We started from a 78-residue minibinder that laid two helices against its target, the HTH-type transcriptional regulator IscR from Planctomycetia. Every structure and binding effect here was computed, and none was measured.

The target sequence: MIHQKTSQNAIAAMSRLAELYAVRPTCTLSSREIAESRNLPTPIVAKILTILSRAGYVTGSPGPGGGYRLAKKPSLITLKEVMILFERESESMCPFGPGWCGNQEPCPLHETIADMEKRAQKFLTKTTFAAFVKGEPSVPITGCK

The starting design: MPRRNRKGMSGWELFKDYMEELYERIFRALFREVKKVHRRLKRQGRRRAARRIVLRAKERMLLRVGKHEEEWEELLRQ

Modelled complex:
Amino acid sequence: MIHQKTSQNAIAAMSRLAELYAVRPTCTLSSREIAESRNLPTPIVAKILTILSRAGYVTGSPGPGGGYRLAKKPSLITLKEVMILFERESESMCPFGPGWCGNQEPCPLHETIADMEKRAQKFLTKTTFAAFVKGEPSVPITGCK
Amino acid sequence: MPRRNRKGMSGWELFKDYMEELYERIFRALFREVKKVHRRLKRQGRRRAARRIVLRAKERMLLRVGKHEEEWEELLRQ
């Protein structure tokens, strides 16, 4: 396991809001608009945005006429701190399941998996949502006033 | 407007490319280690265990990546 699906969806949603910030920092996008830009179901994105809003990463309101934007500069938000909101502590990448690794026996792949996770964690800690404001938006931003 | 003068990829496209590359590296590292264990178990005459290791690794990896089914199947034929 590198990342849970919900964590990846949260990065996708936040990256869209980072793109918005670069173009028009005071504008908002609805959960539907964010979800469409990332080809995700709107209900999943709405749940993610609620969690992100409670954690202080987005500002806005759900429902008709509502919208979301980043609550702070993309450069102040790491990928790691967003992903950790949606990760379960007990999930493992072990290909052999709990019967091998979970019984405190060494998995033959344990060191390889641990090294890959360490490298991924360095990337997630070093990288901020400023990475998403470079160049043009992945999808045009329209209808934002 | 149809002609794009700006070069480069969006940050989102770059991130997707990075994640795809990362998953590929994970697959290659895992596959290499599974092949070593598979070969060792076969040398020990433990063919069922060798097959089981590959099948479980294939199941878990396909759920996460969804690629490389042919490479797993080739290993299972050995």
């Amino acid at each position: 396991m590198i990342h849970q699906k919900t964590s990846q969806n949260a990065i996708a949603a936040m990256s869209r809001l980072a793109e918005l910030y670069a173009v028009r920092p005071t504008c908002t996008l609805s959960s539907r608009e964010i979800a469409e830009s990332r080809n995700l179901p709107t209900p999943i994105v709405a749940k993610i945005l609620t969690i992100l809003s409670r954690a202080g990463y987005v500002t806005g309101s759900p429902g008709p006429g509502g919208g979301y934007r980043l609550a702070k500069k993309p450069s102040l938000i790491t990928l790691k701190e967003v992903m950790i909101l949606f990760e379960r502590e007990s999930e493992s990448m072990c290909p052999f399941g709990p019967g091998w690794c979970g019984n405190q026996e060494p998995c033959p792949l344990h060191e390889t998996i641990a090294d890959m996770e360490k490298r991924a964690q360095k990337f997630l800690t070093k990288t901020t949502f400023a990475a998403f404001v470079k160049g043009e938006p992945s999808v045009p931003i329209t209808g934002c006033k | 407007m149809p002609r794009r003068n700006r070069k480069g990829m969006s940050g989102w496209e770059l991130f997707k490319d990075y994640m795809e590359e990362l998953y590929e590296r994970i697959f290659r590292a895992l596959f290499r280690e599974v092949k070593k264990v598979h070969r060792r178990l076969k040398r020990q005459g433990r063919r069922r265990a060798a097959r089981r290791i590959v099948l479980r690794a294939k199941e878990r990896m396909l759920l996460r990546v969804g690629k490389h089914e042919e490479e797993w199947e080739e290993l299972l034929r050995q």

On the binder's first helix, W12, F15 and Y18 sat against a patch around the target's F123 and F132, while L30 and E33 met the target's L109. The second helix faced a target loop carrying P95, F96 and W100. This design was our first running best, and each mutant was built on the running best of the moment.

The first mutant changed Y to F at position 18, where the tyrosine rested on the target's F123. When this edit went into the binder, predicted affinity held. The phenylalanine kept the same contact, so the hydroxyl probably contributed little. The edit was not kept.

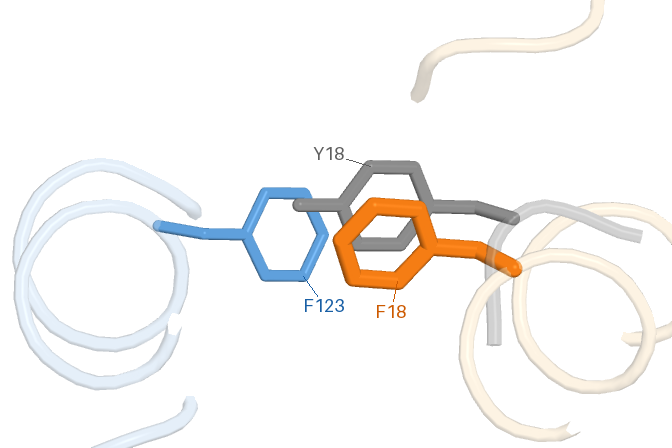
Y to F at position 18 beside the target's F123, with the old side chain gray, the new one orange and target residues blue. Here and below, any dashes link polar atoms that lie close in one sampled model; the text counts only contacts that most of the models share.

Next came Y to V at position 23 with I to N at position 26. Y23 had touched the target's I2 and hydrogen-bonded to its Q8, and I26 had lain against the target's I2 and M116. Incorporating the pair was predicted to boost affinity, giving a new running best. V23 made no lasting contact, N26 stayed on M116, and the binder shifted, bringing its I53 onto the target's P108 and L109. That reseating may explain the gain, though neither edit was tested alone.

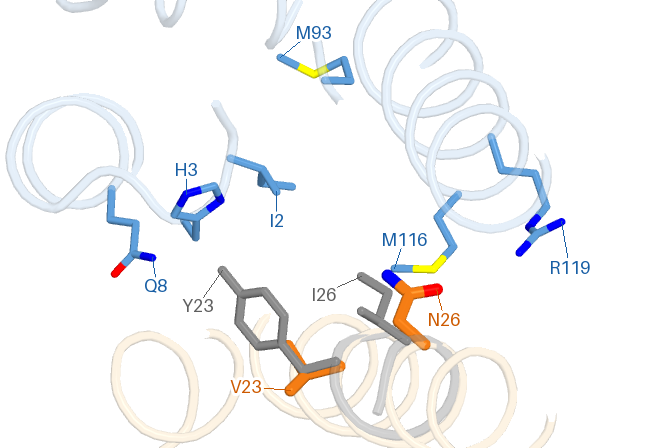
I to N at position 26 and Y to V at position 23, with the target's I2, Q8 and M116.

Back at position 18, still against the target's F123, Y became L. On a quick pass, the prediction seemed binding-neutral, and Y18 stayed. The leucine lost steady contact, but the binder's M19 moved onto F123, perhaps compensating.

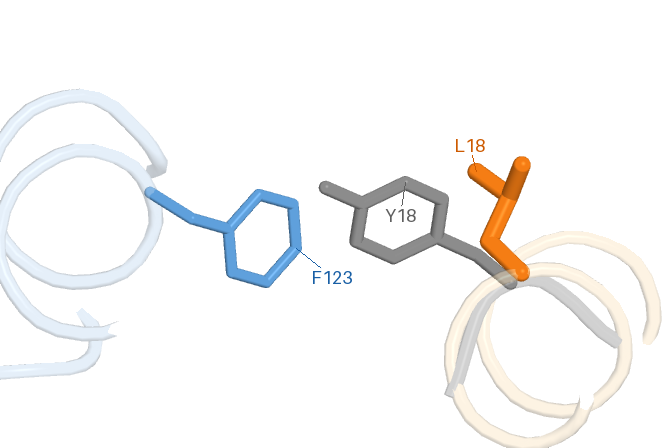
Y to L at position 18, with the target's F123.

One mutant paired I to L at position 53 with A to E at position 57. I53 had nestled against the target's W100, P108 and L109, while A57 grazed its F96. In modelled binding, the pair was on par with the running best and was set aside. L53 met the target's F96 and L109, and E57 also reached L109, apparently an even trade.

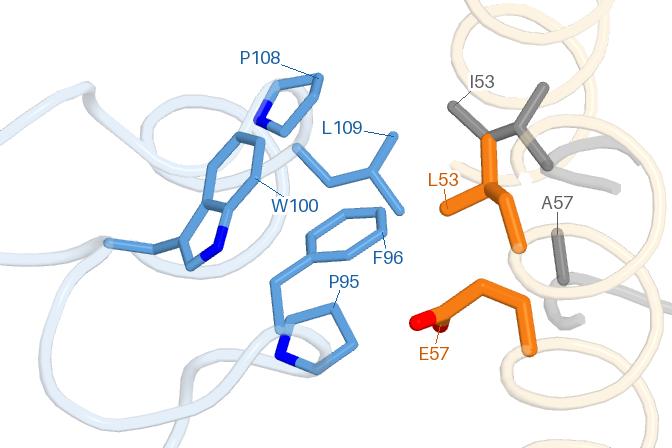
I to L at position 53 and A to E at position 57, with the target's F96, W100, P108 and L109.

R to E at position 52 reversed the charge of a residue that only brushed the target's W100 and C101. The computed binding call was unchanged, so R52 remained. The glutamate merely skimmed the target's F96 and W100, suggesting a position too peripheral for charge to matter much.

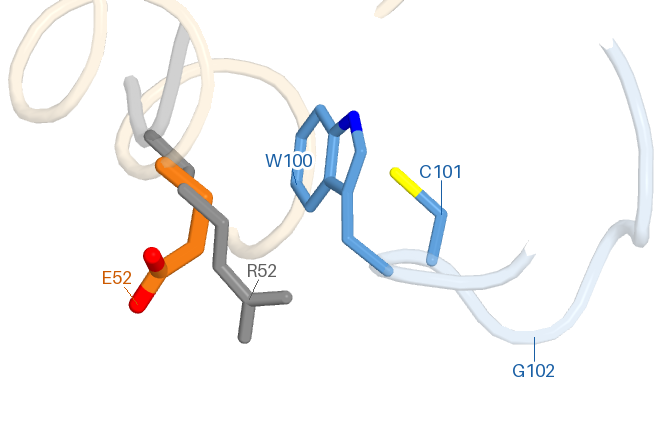
R to E at position 52, near the target's W100, C101 and G102.

Three edits then came together: W to E at position 12, R to Y at position 46 and R to V at position 64. On the target, W12 had covered A12, R38, F132 and S138, R46 had formed a salt bridge with E105, and R64 had grazed M1 and H3. Honestly, this mutant looked like a large step backward in predicted binding, and it was dropped. It could not be reliably placed on the target. Swapping a broad aromatic ring for a charge was a plausible cause, but the other edits could have contributed.

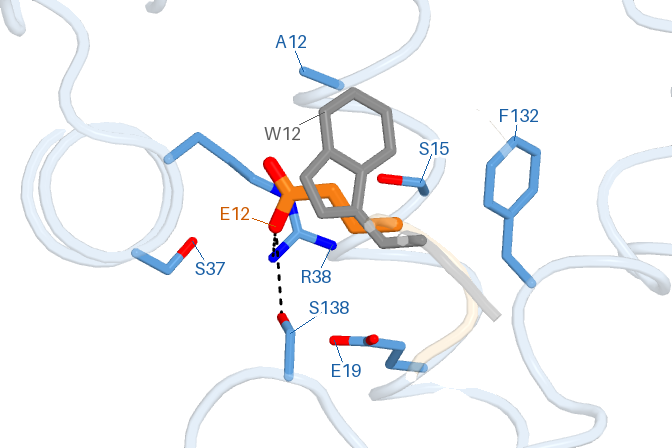
W to E at position 12, among the target's A12, R38, F132 and S138.

R to W at position 60 replaced an arginine that lay on the target's P95 and F96 and hydrogen-bonded to the P95 backbone. With this edit in the binder, predicted affinity rose, and the mutant became the running best. W60 reached the target's P95, W100, I113 and M116. That largely nonpolar surface probably suited an indole ring better than a charged group.

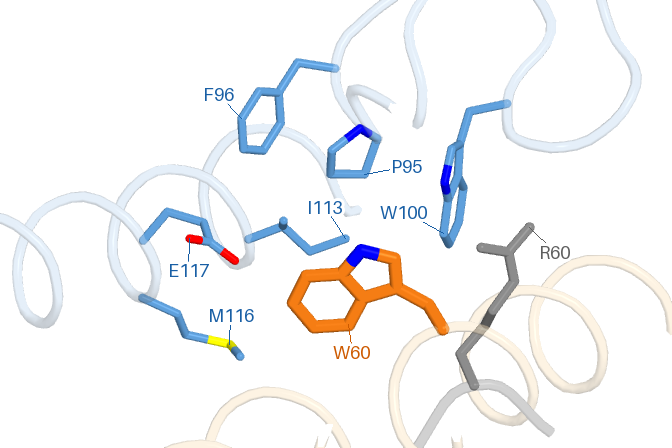
R to W at position 60, with the target's P95, F96, W100, I113 and M116.

A to S at position 29 altered a residue that scarcely reached the target's T112. Incorporating it was not expected to alter affinity, and A29 stayed. The serine was just as marginal, its hydroxyl apparently finding no partner.

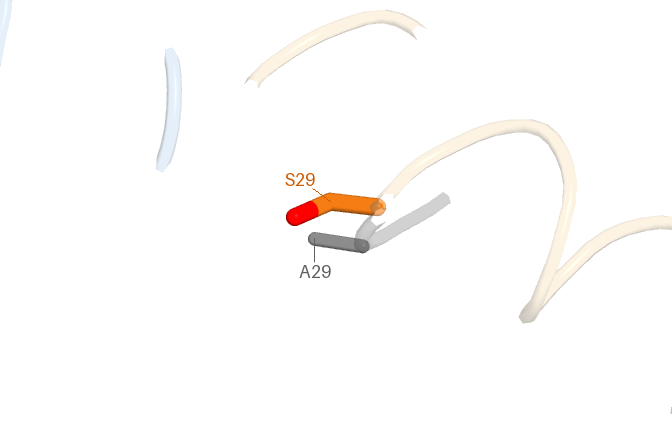
A to S at position 29, with no target residue close enough to draw.

Then came F to I at position 15 and R to S at position 56. F15 had sat among the target's I11, L79, F123 and F132, and R56 against its W100. At a glance, the pair seemed binding-neutral in the model, and neither edit was kept. I15 met the target's A131 and F132, and S56 its F96. The binder's M19 and L22 gained packing, possibly offsetting the lost ring.

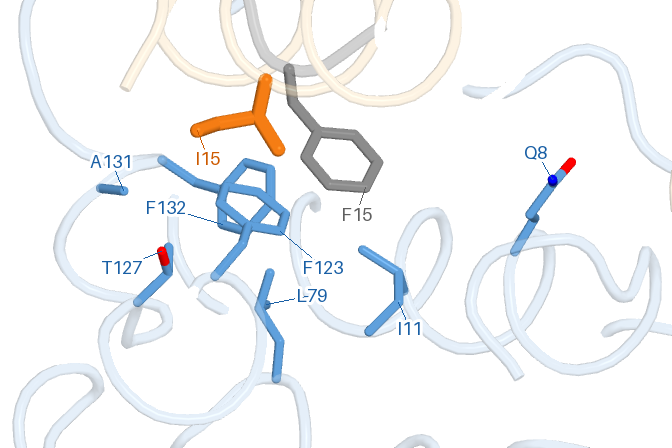
F to I at position 15, with the target's I11, L79, F123, A131 and F132.

Another mutant combined I to F at position 53 with R to L at position 64. I53 had leaned on the target's P108 and L109, while R64 had no stable partner. The pair made the binder superior in predicted binding, and both edits were carried forward. F53 lay against the target's F96, W100 and P108, and L64 against its H3. A ring among aromatics and a proline made chemical sense, though the credit could not be divided.

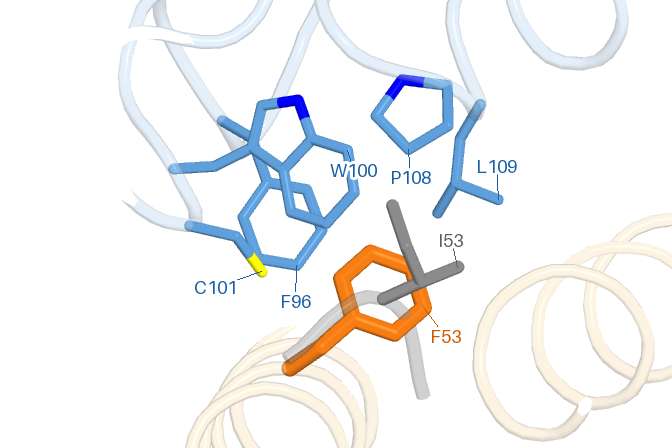
I to F at position 53, with the target's F96, W100, P108 and L109.

A to N at position 29 came with E to S at position 33. Both old residues had grazed the target's T112, and E33 also its L109. The computed binding call was greatly weakened relative to the running best, which stood. N29 still hardly reached T112, while S33 gained a hydrogen bond to it. These contacts did not explain the loss.

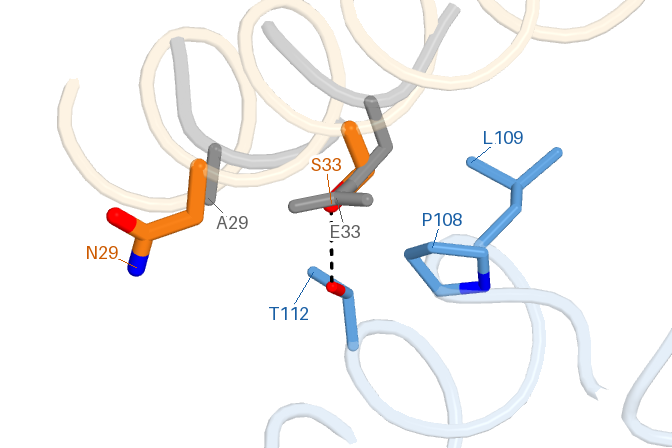
E to S at position 33 and A to N at position 29, with the target's P108, L109 and T112.

A to Y at position 57 enlarged a residue resting on the target's F96. Frankly, the prediction looked like a step backward, so A57 stayed. The tyrosine touched the target's P95, F96 and L109, but its rigid ring may have been too bulky to sit comfortably there.

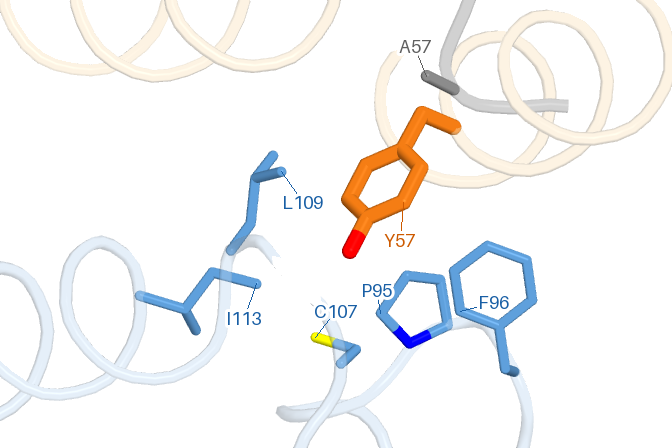
A to Y at position 57, with the target's P95, F96 and L109.

Next were F to Y at position 15 and R to Y at position 46. F15 had contacted the target's I11, F123 and F132, and R46 had hydrogen-bonded to its C101 backbone. When both went in, predicted affinity held, and the running best stood. Y15 kept the ring's contacts and added a hydrogen bond to the target's Q8, while Y46 lost steady contact. Either both edits mattered little or they cancelled.

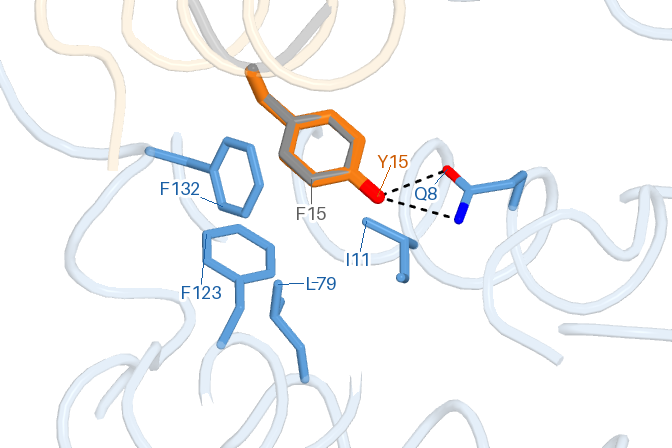
F to Y at position 15, with the target's Q8, I11, F123 and F132.

A triple mutant changed L to E at position 22, V to D at position 23 and M to W at position 61. L22 had brushed the target's I2, V23 had rested on its H3, and M61 had no regular contact. Incorporating these edits was predicted to boost affinity, and all were carried forward. E22 formed a salt bridge with the target's R119, D23 hydrogen-bonded to its H3, and W61 just reached its M116. The binder's N26 also gained a hydrogen bond to R119. Better polar pairing was a plausible reason, although no edit was isolated.

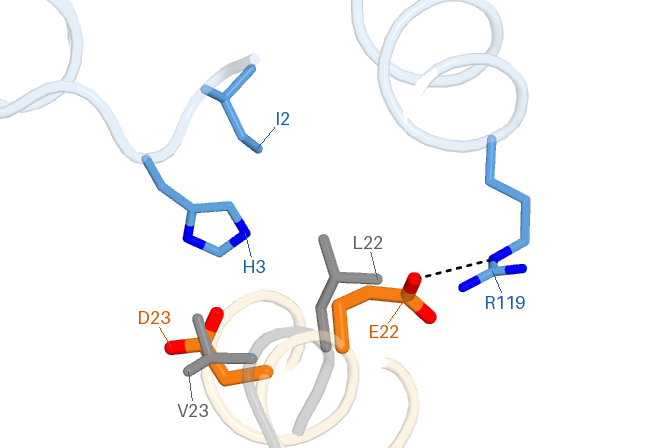
V to D at position 23 and L to E at position 22, with the target's I2, H3 and R119.

E to M at position 22 followed, with A to E at position 49. E22 had paired with the target's R119, and A49 had no consistent contact. For modelled binding, this mutant was on par with the running best and was not adopted. M22 found no steady partner, and E49 only skimmed the target's W100. The salt bridge therefore seemed dispensable, at least in this combination.

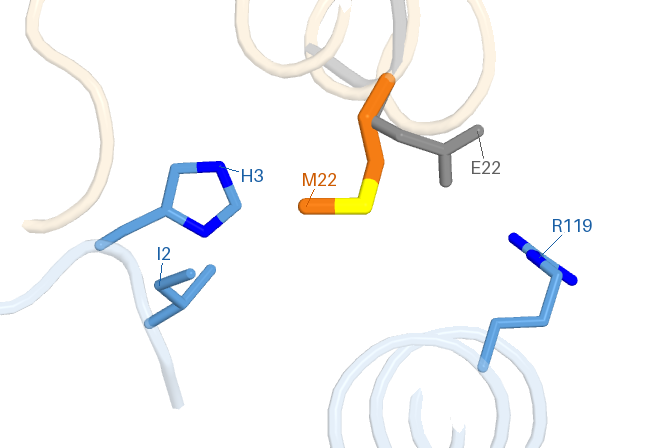
E to M at position 22, with the target's I2, H3 and R119.

S to R at position 10 arrived with F to Q at position 15 and M to F at position 19. On the target, S10 had touched S138, F15 had met I11, F123 and F132, and M19 had lain on I2 and H3. In short, the trio seemed to hurt predicted binding badly and was discarded. R10 spread along the target's E136, P137 and S138, and F19 took up its F123, but Q15 retained only F132. A polar amide in a nonpolar patch was a likely cost, though it was not tested separately.

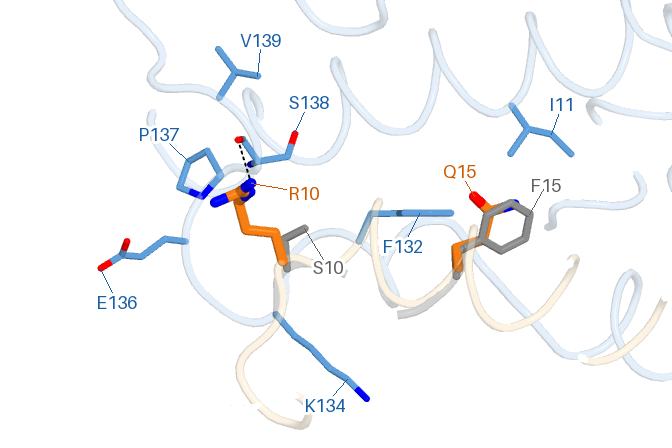
F to Q at position 15 and S to R at position 10, with the target's I11, F132, E136, P137 and S138.

W to V at position 12 was paired with A to F at position 57. W12 had spanned the target's A12, S15, R38, F132 and S138, while A57 lightly touched its F96 and L109. Honestly, the mutant looked like a step backward in computed affinity, and it was not kept. V12 held only F132 and S138, while F57 pressed on the target's P95, F96, L109 and I113. Lost coverage at 12, crowding at 57, or both could have been responsible.

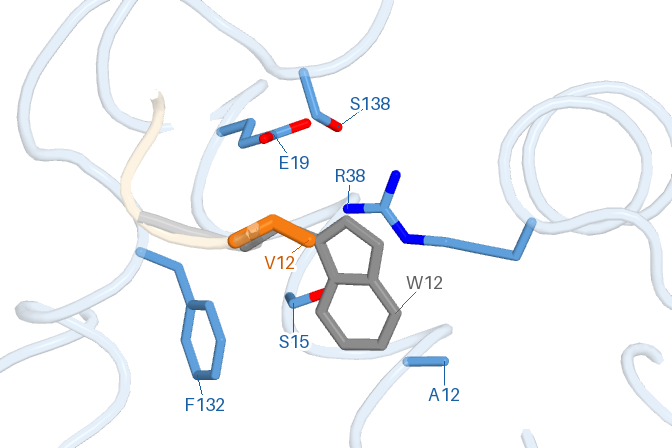
W to V at position 12, with the target's A12, S15, R38, F132 and S138.

The overall best design thus carried E22, D23, N26, F53, W60, W61 and L64. It was predicted to bind far better than the start, with a confidently modelled interface.

Its sequence: MPRRNRKGMSGWELFKDYMEEEDERNFRALFREVKKVHRRLKRQGRRRAARRFVLRAKEWWLLLVGKHEEEWEELLRQ

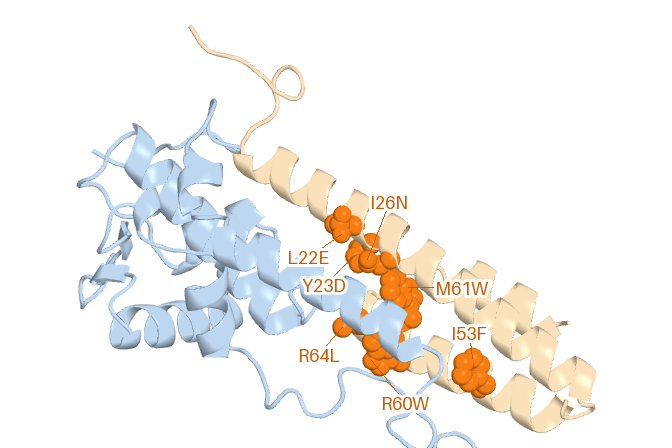
The final complex, with the target pale blue, the binder pale orange and side chains that differ from the start as orange spheres.

So what did this target want? The predictions favored nonpolar packing at two sites. Around the target's F123 and F132, they favored tryptophan at binder position 12 and a hydrophobic or aromatic side chain at 15, while 18 was forgiving. Around the target's P95, F96, W100 and L109, they favored tryptophan at binder position 60, the only gain traced to a single edit, alongside phenylalanine at 53 and the untested L30. Elsewhere, the preferred binder offered polar D23 and N26 to the target's H3 and R119, and laid L64 against the target's N-terminus.

The predictions argued against an aromatic ring at binder position 57. Less certainly, because the edits came in groups, they argued against a small or charged residue at 12, a polar amide at 15, and N29 together with S33. Extra contacts or a new hydrogen bond did not by themselves ensure better predicted binding.